# Minibinder variants against rice MsrB1

The target was the MsrB domain of chloroplastic peptide methionine sulfoxide reductase B1 from Oryza sativa subsp. japonica.

Target sequence: DEEWRKRLTKDQYYITRQKGTERAFTGEYWNTKTPGIYHCVCCDTPLFESSTKFDSGTGWPSYYQPIGDNVKCKLDMSIIFMPRTEVLCAVCDAHLGHVFDDGPRPTGKRYCINSASLKLKKT

Starting minibinder sequence: REFSDEELIRMVDLIVNRIRRYAERGARRELIERAERLIAVSEDDELKFLLRLVRRYLIGEISEEVARRILKRHAREYQEEIVELSGALFGRP

In silico complex, binder last:
Amino acid sequence: DEEWRKRLTKDQYYITRQKGTERAFTGEYWNTKTPGIYHCVCCDTPLFESSTKFDSGTGWPSYYQPIGDNVKCKLDMSIIFMPRTEVLCAVCDAHLGHVFDDGPRPTGKRYCINSASLKLKKT
Amino acid sequence: REFSDEELIRMVDLIVNRIRRYAERGARRELIERAERLIAVSEDDELKFLLRLVRRYLIGEISEEVARRILKRHAREYQEEIVELSGALFGRP
């Protein structure tokens, strides 16, 4: 935990280690179309390919599919009467965001992710 | 940070377009119910104003164009609430 505080910016730590949420329309990647691979900002695990990114209109970067098994999902009961599915980096448990069932084909999933949890490595 | 007028107009258009897509894909009643629950529990009068406007559109009381125009007119004054509206209606990361 102390090492994460040293390695991460304040916002990155808040998001990934304290399960924070960035404001809609303010993150680095919500409207980015640059080809590449989005990596976990904490541990550098590749998480999403740009080819799975789509414009959700929500103000956050959205992907319909992760890379392999590099994310994991966990039931989130923090909001009463509205259970959600949290998305975490499978390697370092960084909080990434949440996944919803209102996404596009082929998966029907919308992985709604905080920009501050990601680092784009351009192709 | 402070959004430009052009950014605020774009944000309103994105939000309204996504609301329309939800309604077109059969989630109109669900979105109405979500707006109603949020209005009932929120203590943020400005957010409630925006939620009531969205609800009025969804129940057919005002058109999409009227809703879009009113949201754009108030976007500068309510920019924080417009940002919150997206997460409230569609879910936060």
């Amino acid at each position: 935990d102390e090492e994460w505080r040293k390695r991460l910016t304040k916002d990155q730590y808040y998001i990934t280690r304290q399960k924070g949420t960035e404001r809609a329309f303010t993150g680095e990647y919500w409207n980015t179309k640059t080809p590449g691979i989005y990596h976990c900002v904490c541990c550098d695990t590749p998480l999403f390919e740009s080819s799975t990114k789509f414009d959700s209109g929500t103000g956050w970067p959205s992907y319909y599919q992760p890379i392999g098994d590099n994310v994991k999902c966990k039931l989130d009961m923090s909001i009463i009467f509205m259970p959600r599915t949290e998305v975490l980096c499978a390697v370092c448990d960084a909080h990434l965001g949440h996944v919803f069932d209102d996404g596009p084909r082929p998966t029907g999933k919308r992985y709604c992710i905080n920009s501050a949890s990601l680092k784009l490595k351009k192709t | 940070r402070e959004f430009s007028d052009e950014e605020l107009i774009r944000m309103v258009d994105l939000i309204v377009n996504r609301i329309r897509r939800y309604a077109e894909r059969g989630a109109r009643r669900e979105l109405i119910e979500r707006a109603e629950r949020l209005i009932a529990v929120s203590e943020d009068d400005e957010l409630k104003f925006l939620l009531r406007l969205v609800r009025r559109y969804l129940i057919g009381e005002i058109s999409e164009e009227v809703a879009r125009r009113i949201l754009k007119r108030h976007a500068r004054e309510y920019q924080e609430e417009i940002v919150e509206l997206s997460g409230a209606l569609f879910g936060r990361p």

All structures and binding effects described here were computed, and only experiments could confirm them.

## Variant 1: E80D and R92G

Together, the binder mutations E80D and R92G were predicted to be neutral. In helix 5, the shorter D80 kept the salt bridge that E80 had made with target R23.

In the C-terminal loop, R92 had rested against target T21 and W60 and formed a backbone hydrogen bond to target R84. G92 only grazed that area, while its neighbor G91 gained a backbone hydrogen bond to target R110. The arginine therefore seemed dispensable, perhaps because the new bond offset the lost contacts. The starting design remained the parent sequence.

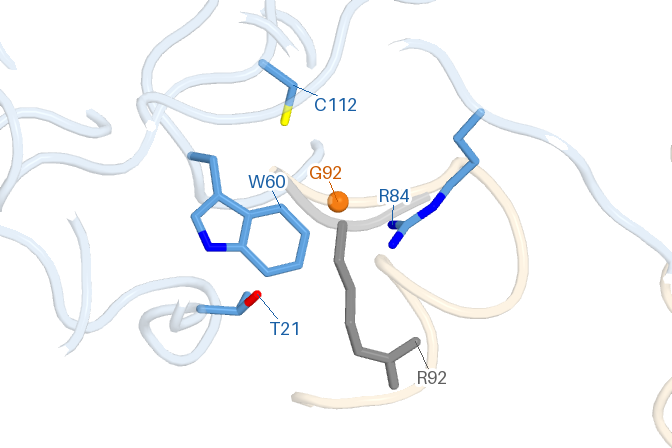
R92G near target T21, W60, R84 and C112, with the old side chain in gray, the new residue in orange and target residues in blue. Dashes in these pictures mark polar contacts in a single prediction; the text counts only contacts that most of the models share.

## Variant 2: M11I and R92G

Pairing M11I with R92G was expected to leave affinity about the same. In helix 1, I11 lay against target F25 as methionine had, suggesting that either hydrophobic side chain suited the aromatic ring. G92 again gave up the arginine's contacts.

Elsewhere, binder R1, L14 and R34 picked up contacts with target R23, F25 and M82, respectively, while the losses included the hydrogen bond from binder Y22 to target D102. The parent sequence was unchanged.

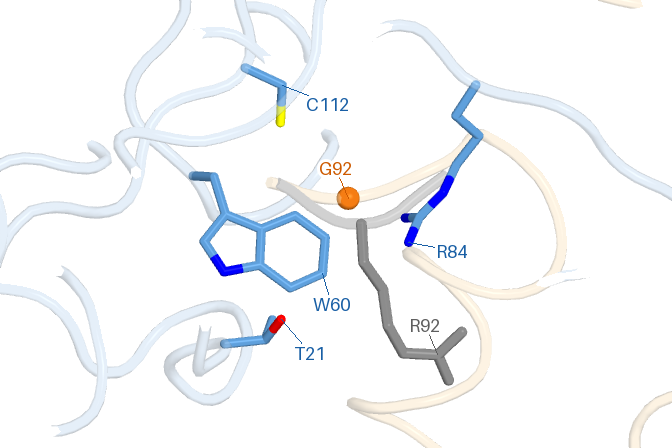
R92G with target T21, W60, R84 and C112.

## Variant 3: G91I

G91I was predicted to be strongly deleterious. In the binder's C-terminal loop, G91 had made only glancing contact with target W60, F100, R110 and C112. With isoleucine there, the complex could not be modelled reliably, so no new contacts could be assigned. A branched side chain may not have fitted among those residues, or the loop may have needed a backbone shape that only glycine adopts easily. The mutation was dropped.

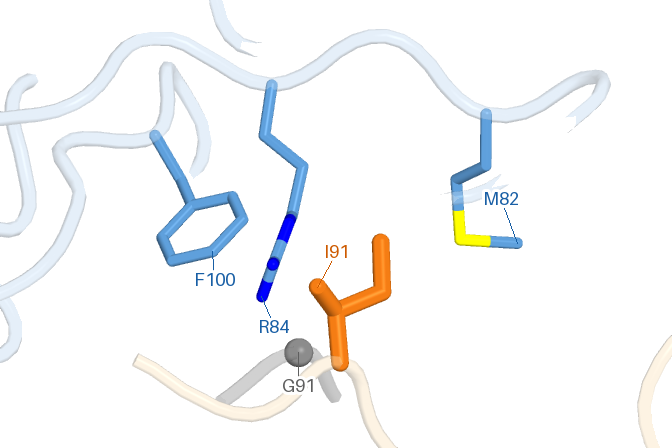
G91I with target M82, R84 and F100.

## Variant 4: M11I, R37F and R92G

The combination of M11I, R37F and R92G was expected to enhance affinity. In helix 2, R37 had made no lasting contact with the target, whereas F37 settled against target F81. I11 stayed on target F25, and G92 again touched the target only lightly. Binder R34 gained contact with target M82, and binder R1 and G91 formed backbone hydrogen bonds to target R23 and R110, respectively.

Because M11I with R92G had been neutral in variant 2, R37F was the likely source of the gain. Target I79, I80, F81 and M82 form a hydrophobic loop segment, which plausibly suited an aromatic ring better than a charged arginine. This variant became the parent sequence.

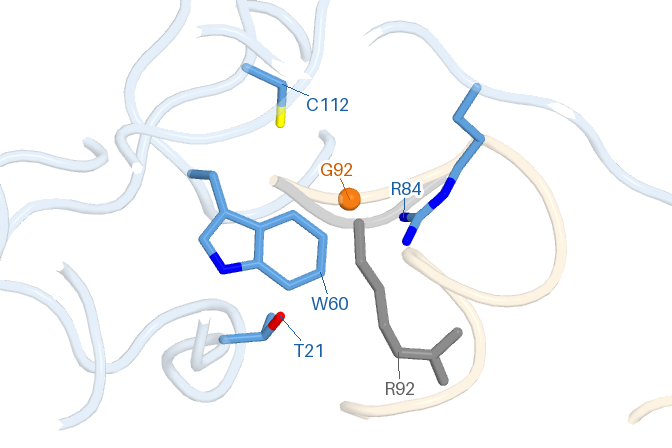
R92G beside target T21, W60, R84 and C112.

## Variant 5: L14K

With L14K in helix 1, the binder was predicted to bind more weakly. K14 kept the leucine's contact with target W30 and added a salt bridge to target D55. However, nearby binder R18 lost its packing against target S56 and T58, and binder R1 lost its hydrogen bond to target R23. The new ion pair may not have repaid the cost of partly burying a charge and disturbing R18. Leucine was retained.

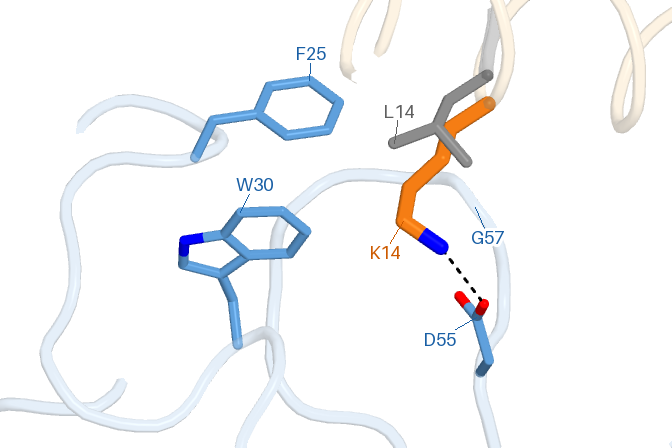
L14K with target F25, W30, D55 and G57.

## Variant 6: E80T

E80T made no appreciable difference to predicted affinity. The short, uncharged threonine scarcely reached target R23 and could not keep the salt bridge. Binder E84, a turn further along helix 5, paired with that arginine instead, which may explain the tolerance. Binder V83 also shifted from target A24 to F25. The mutation was not carried forward.

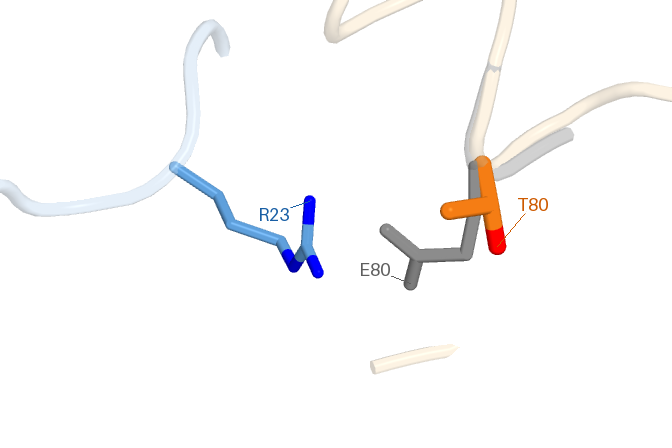
E80T with target R23.

## Variant 7: E80D

On its own, E80D was predicted to be neutral. Aspartate preserved the negative charge and the salt bridge to target R23, so side-chain length appeared to matter little here. Binder R25 gained a hydrogen bond to the backbone of target D102, while binder R1 and R34 lost their contacts with target R23 and M82, respectively. The parent sequence kept E80.

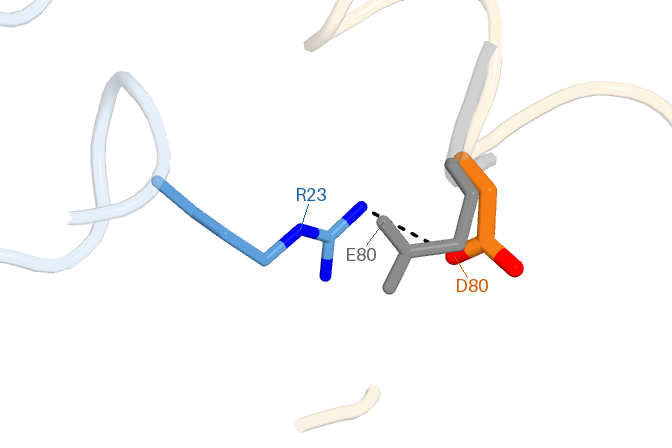
E80D with target R23.

## Variant 8: L14K, F37A and G92P

The variant carrying L14K, F37A and G92P was predicted to bind worse. K14 lay against target F25 and W30 and again paired with target D55. A37 lost the phenylalanine's contact with target F81, although binder V41 now met that ring. P92 packed against target W60 and R84 and made a backbone hydrogen bond to the latter, but binder G91 lost its bond to target R110.

Earlier variants made both L14K and the removal of F37 plausible causes, and the proline's effect could not be separated from theirs. None of these mutations was kept.

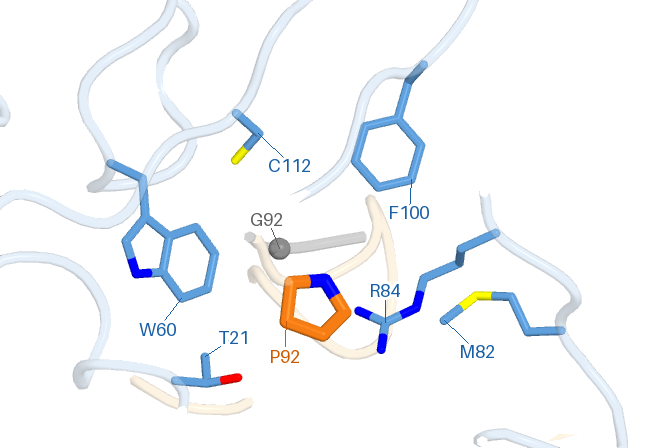
G92P with target T21, W60, M82, R84, F100 and C112.

## Variant 9: G91F and P93Y

Introducing G91F and P93Y was expected to reduce affinity sharply. In the parent sequence, the G91 backbone had bonded to target R110. The terminal P93 had nestled among target T21, W60, C112, I113 and N114, with a backbone hydrogen bond to T21.

The variant yielded no trustworthy bound structure. Aromatic side chains may have been too bulky for this site, though the change at position 91 could have been enough by itself, given variant 3. The parent sequence was retained.

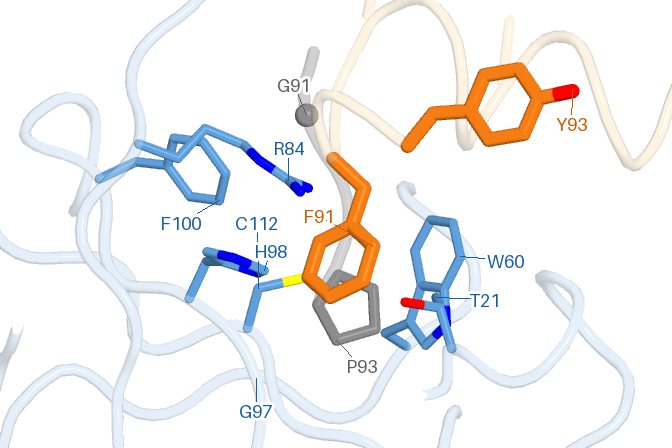
G91F and P93Y with target T21, W60, R84, G97, H98, F100 and C112.

## Variant 10: L38H

The L38H variant was predicted to bind more tightly. In helix 2, L38 had no consistent target contact, and H38 only brushed target M82. Its neighbor F37 gained packing against target I79, and binder V83 against target F25, while binder R1 and R34 lost contacts. The benefit may thus have been indirect, through a better seating of helix 2 on the hydrophobic loop. L38H joined the parent sequence.

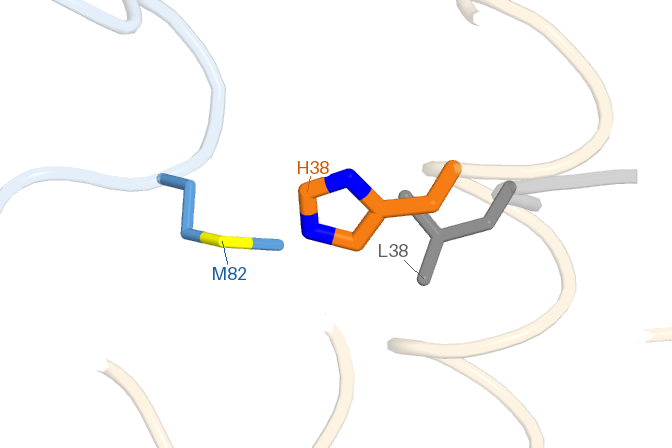
L38H with target M82.

## Variant 11: R10Y, G91D and P93Q

Combined, R10Y, G91D and P93Q were predicted to be highly deleterious. R10 in helix 1 had only skimmed target W30 and N31, whereas G91 and P93 had held the binder's tail against the target. The mutated binder could not be placed with confidence. Losing G91 was again a likely cause, possibly compounded by swapping the compact proline for a flexible, polar glutamine, but no mutation was isolated. All were discarded.

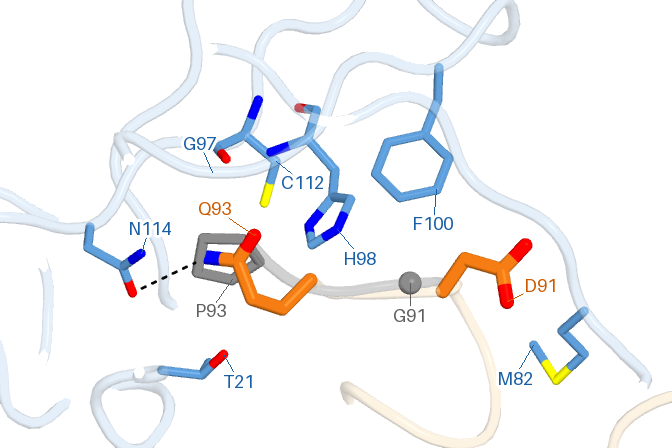
P93Q and G91D with target T21, M82, G97, H98, F100, C112 and N114.

## Variant 12: A23G

A23G, in binder helix 1, was predicted to be slightly beneficial. Neither alanine nor glycine made a persistent contact with the target, and the contacts did not explain the small gain. The mutation was carried into the parent sequence.

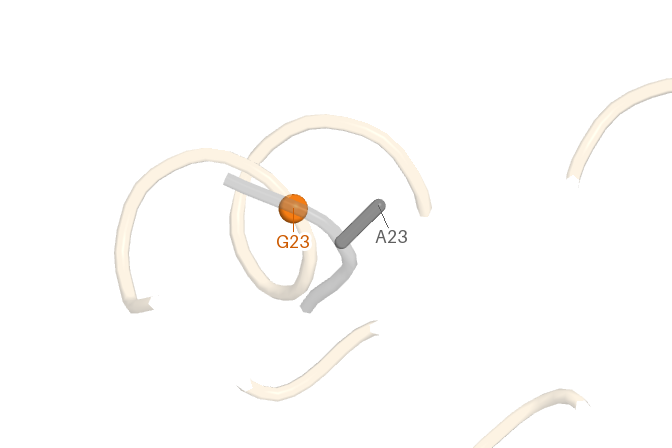
A23G, with no target residue near enough to be drawn.

## Variant 13: L53I and E80D

Predicted binding was essentially unchanged by L53I with E80D. Position 53 in helix 3 stayed out of the interface with either side chain, and D80 again maintained the salt bridge to target R23. Binder F37 and S86 gained packing against target F81 and W60, respectively, without evident net benefit. Neither mutation was adopted.

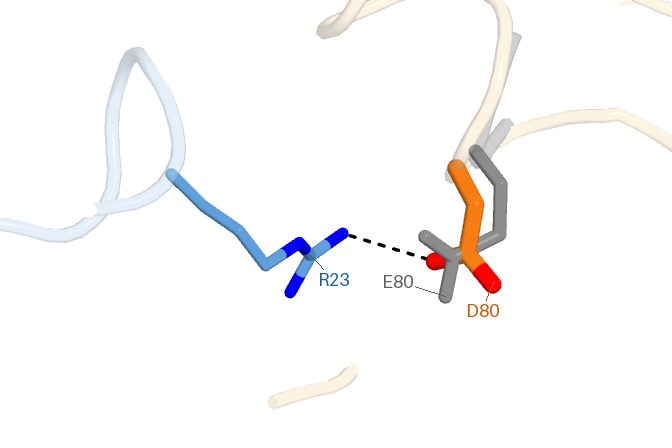
E80D beside target R23.

## Variant 14: Y22L and D44S

With Y22L and D44S, the binder was predicted to bind better. In helix 1, Y22 had leaned on target D102 and hydrogen-bonded to it, whereas L22, lacking the hydroxyl, hardly touched it. Loop position 44 had no stable target contact before or after.

The contacts did not account for the improvement, and neither mutation was tested alone. Both were carried forward.

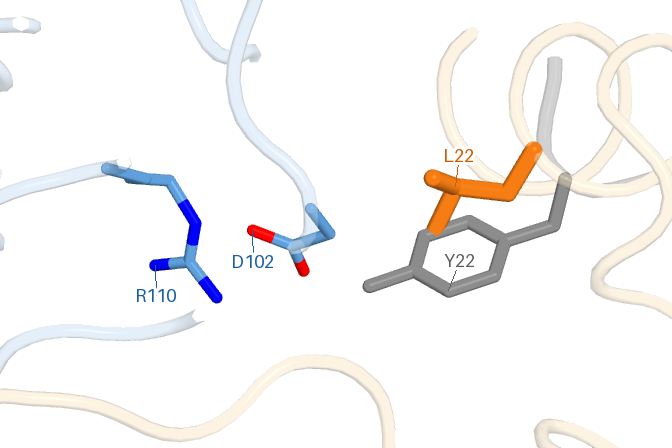
Y22L with target D102 and R110.

## Final design

Variant 14 was the best overall and was predicted to bind far better than the starting design. It carried M11I, Y22L, A23G, R37F, L38H, D44S and R92G, and its interface was modelled with confidence.

Final sequence: REFSDEELIRIVDLIVNRIRRLGERGARRELIERAEFHIAVSESDELKFLLRLVRRYLIGEISEEVARRILKRHAREYQEEIVELSGALFGGP

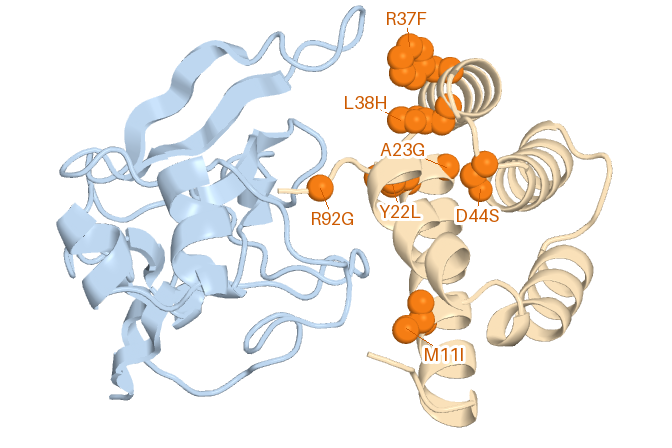
The final complex, with the target in pale blue, the binder in pale orange and side chains that differ from the start as orange spheres.

## What the target wants from a binder

The predictions favored a compact C-terminal loop, with G91 bonding through its backbone to target R110 and P93 fitting among target T21, W60, C112, I113 and N114. Every variant that replaced G91 fared far worse, although P93 was never changed alone. Position 92 accepted arginine or glycine.

They also favored hydrophobic side chains on the target's nonpolar loops. Phenylalanine at binder position 37 suited the target's I79 to M82 segment, and histidine was preferred to leucine at position 38. Binder F3, I15, V83 and either isoleucine or methionine at position 11 covered target F25, while binder L14 met target W30.

Among the final polar contacts, binder R18 paired with target D102, and binder R18, R21, R25 and S86 bonded to the backbone of target loops, though none of these was varied. Position 80, facing target R23, tolerated glutamate, aspartate or threonine. The predictions argued against any side chain at position 91, against lysine at position 14 despite its salt bridge, and probably against removing the aromatic ring at position 37.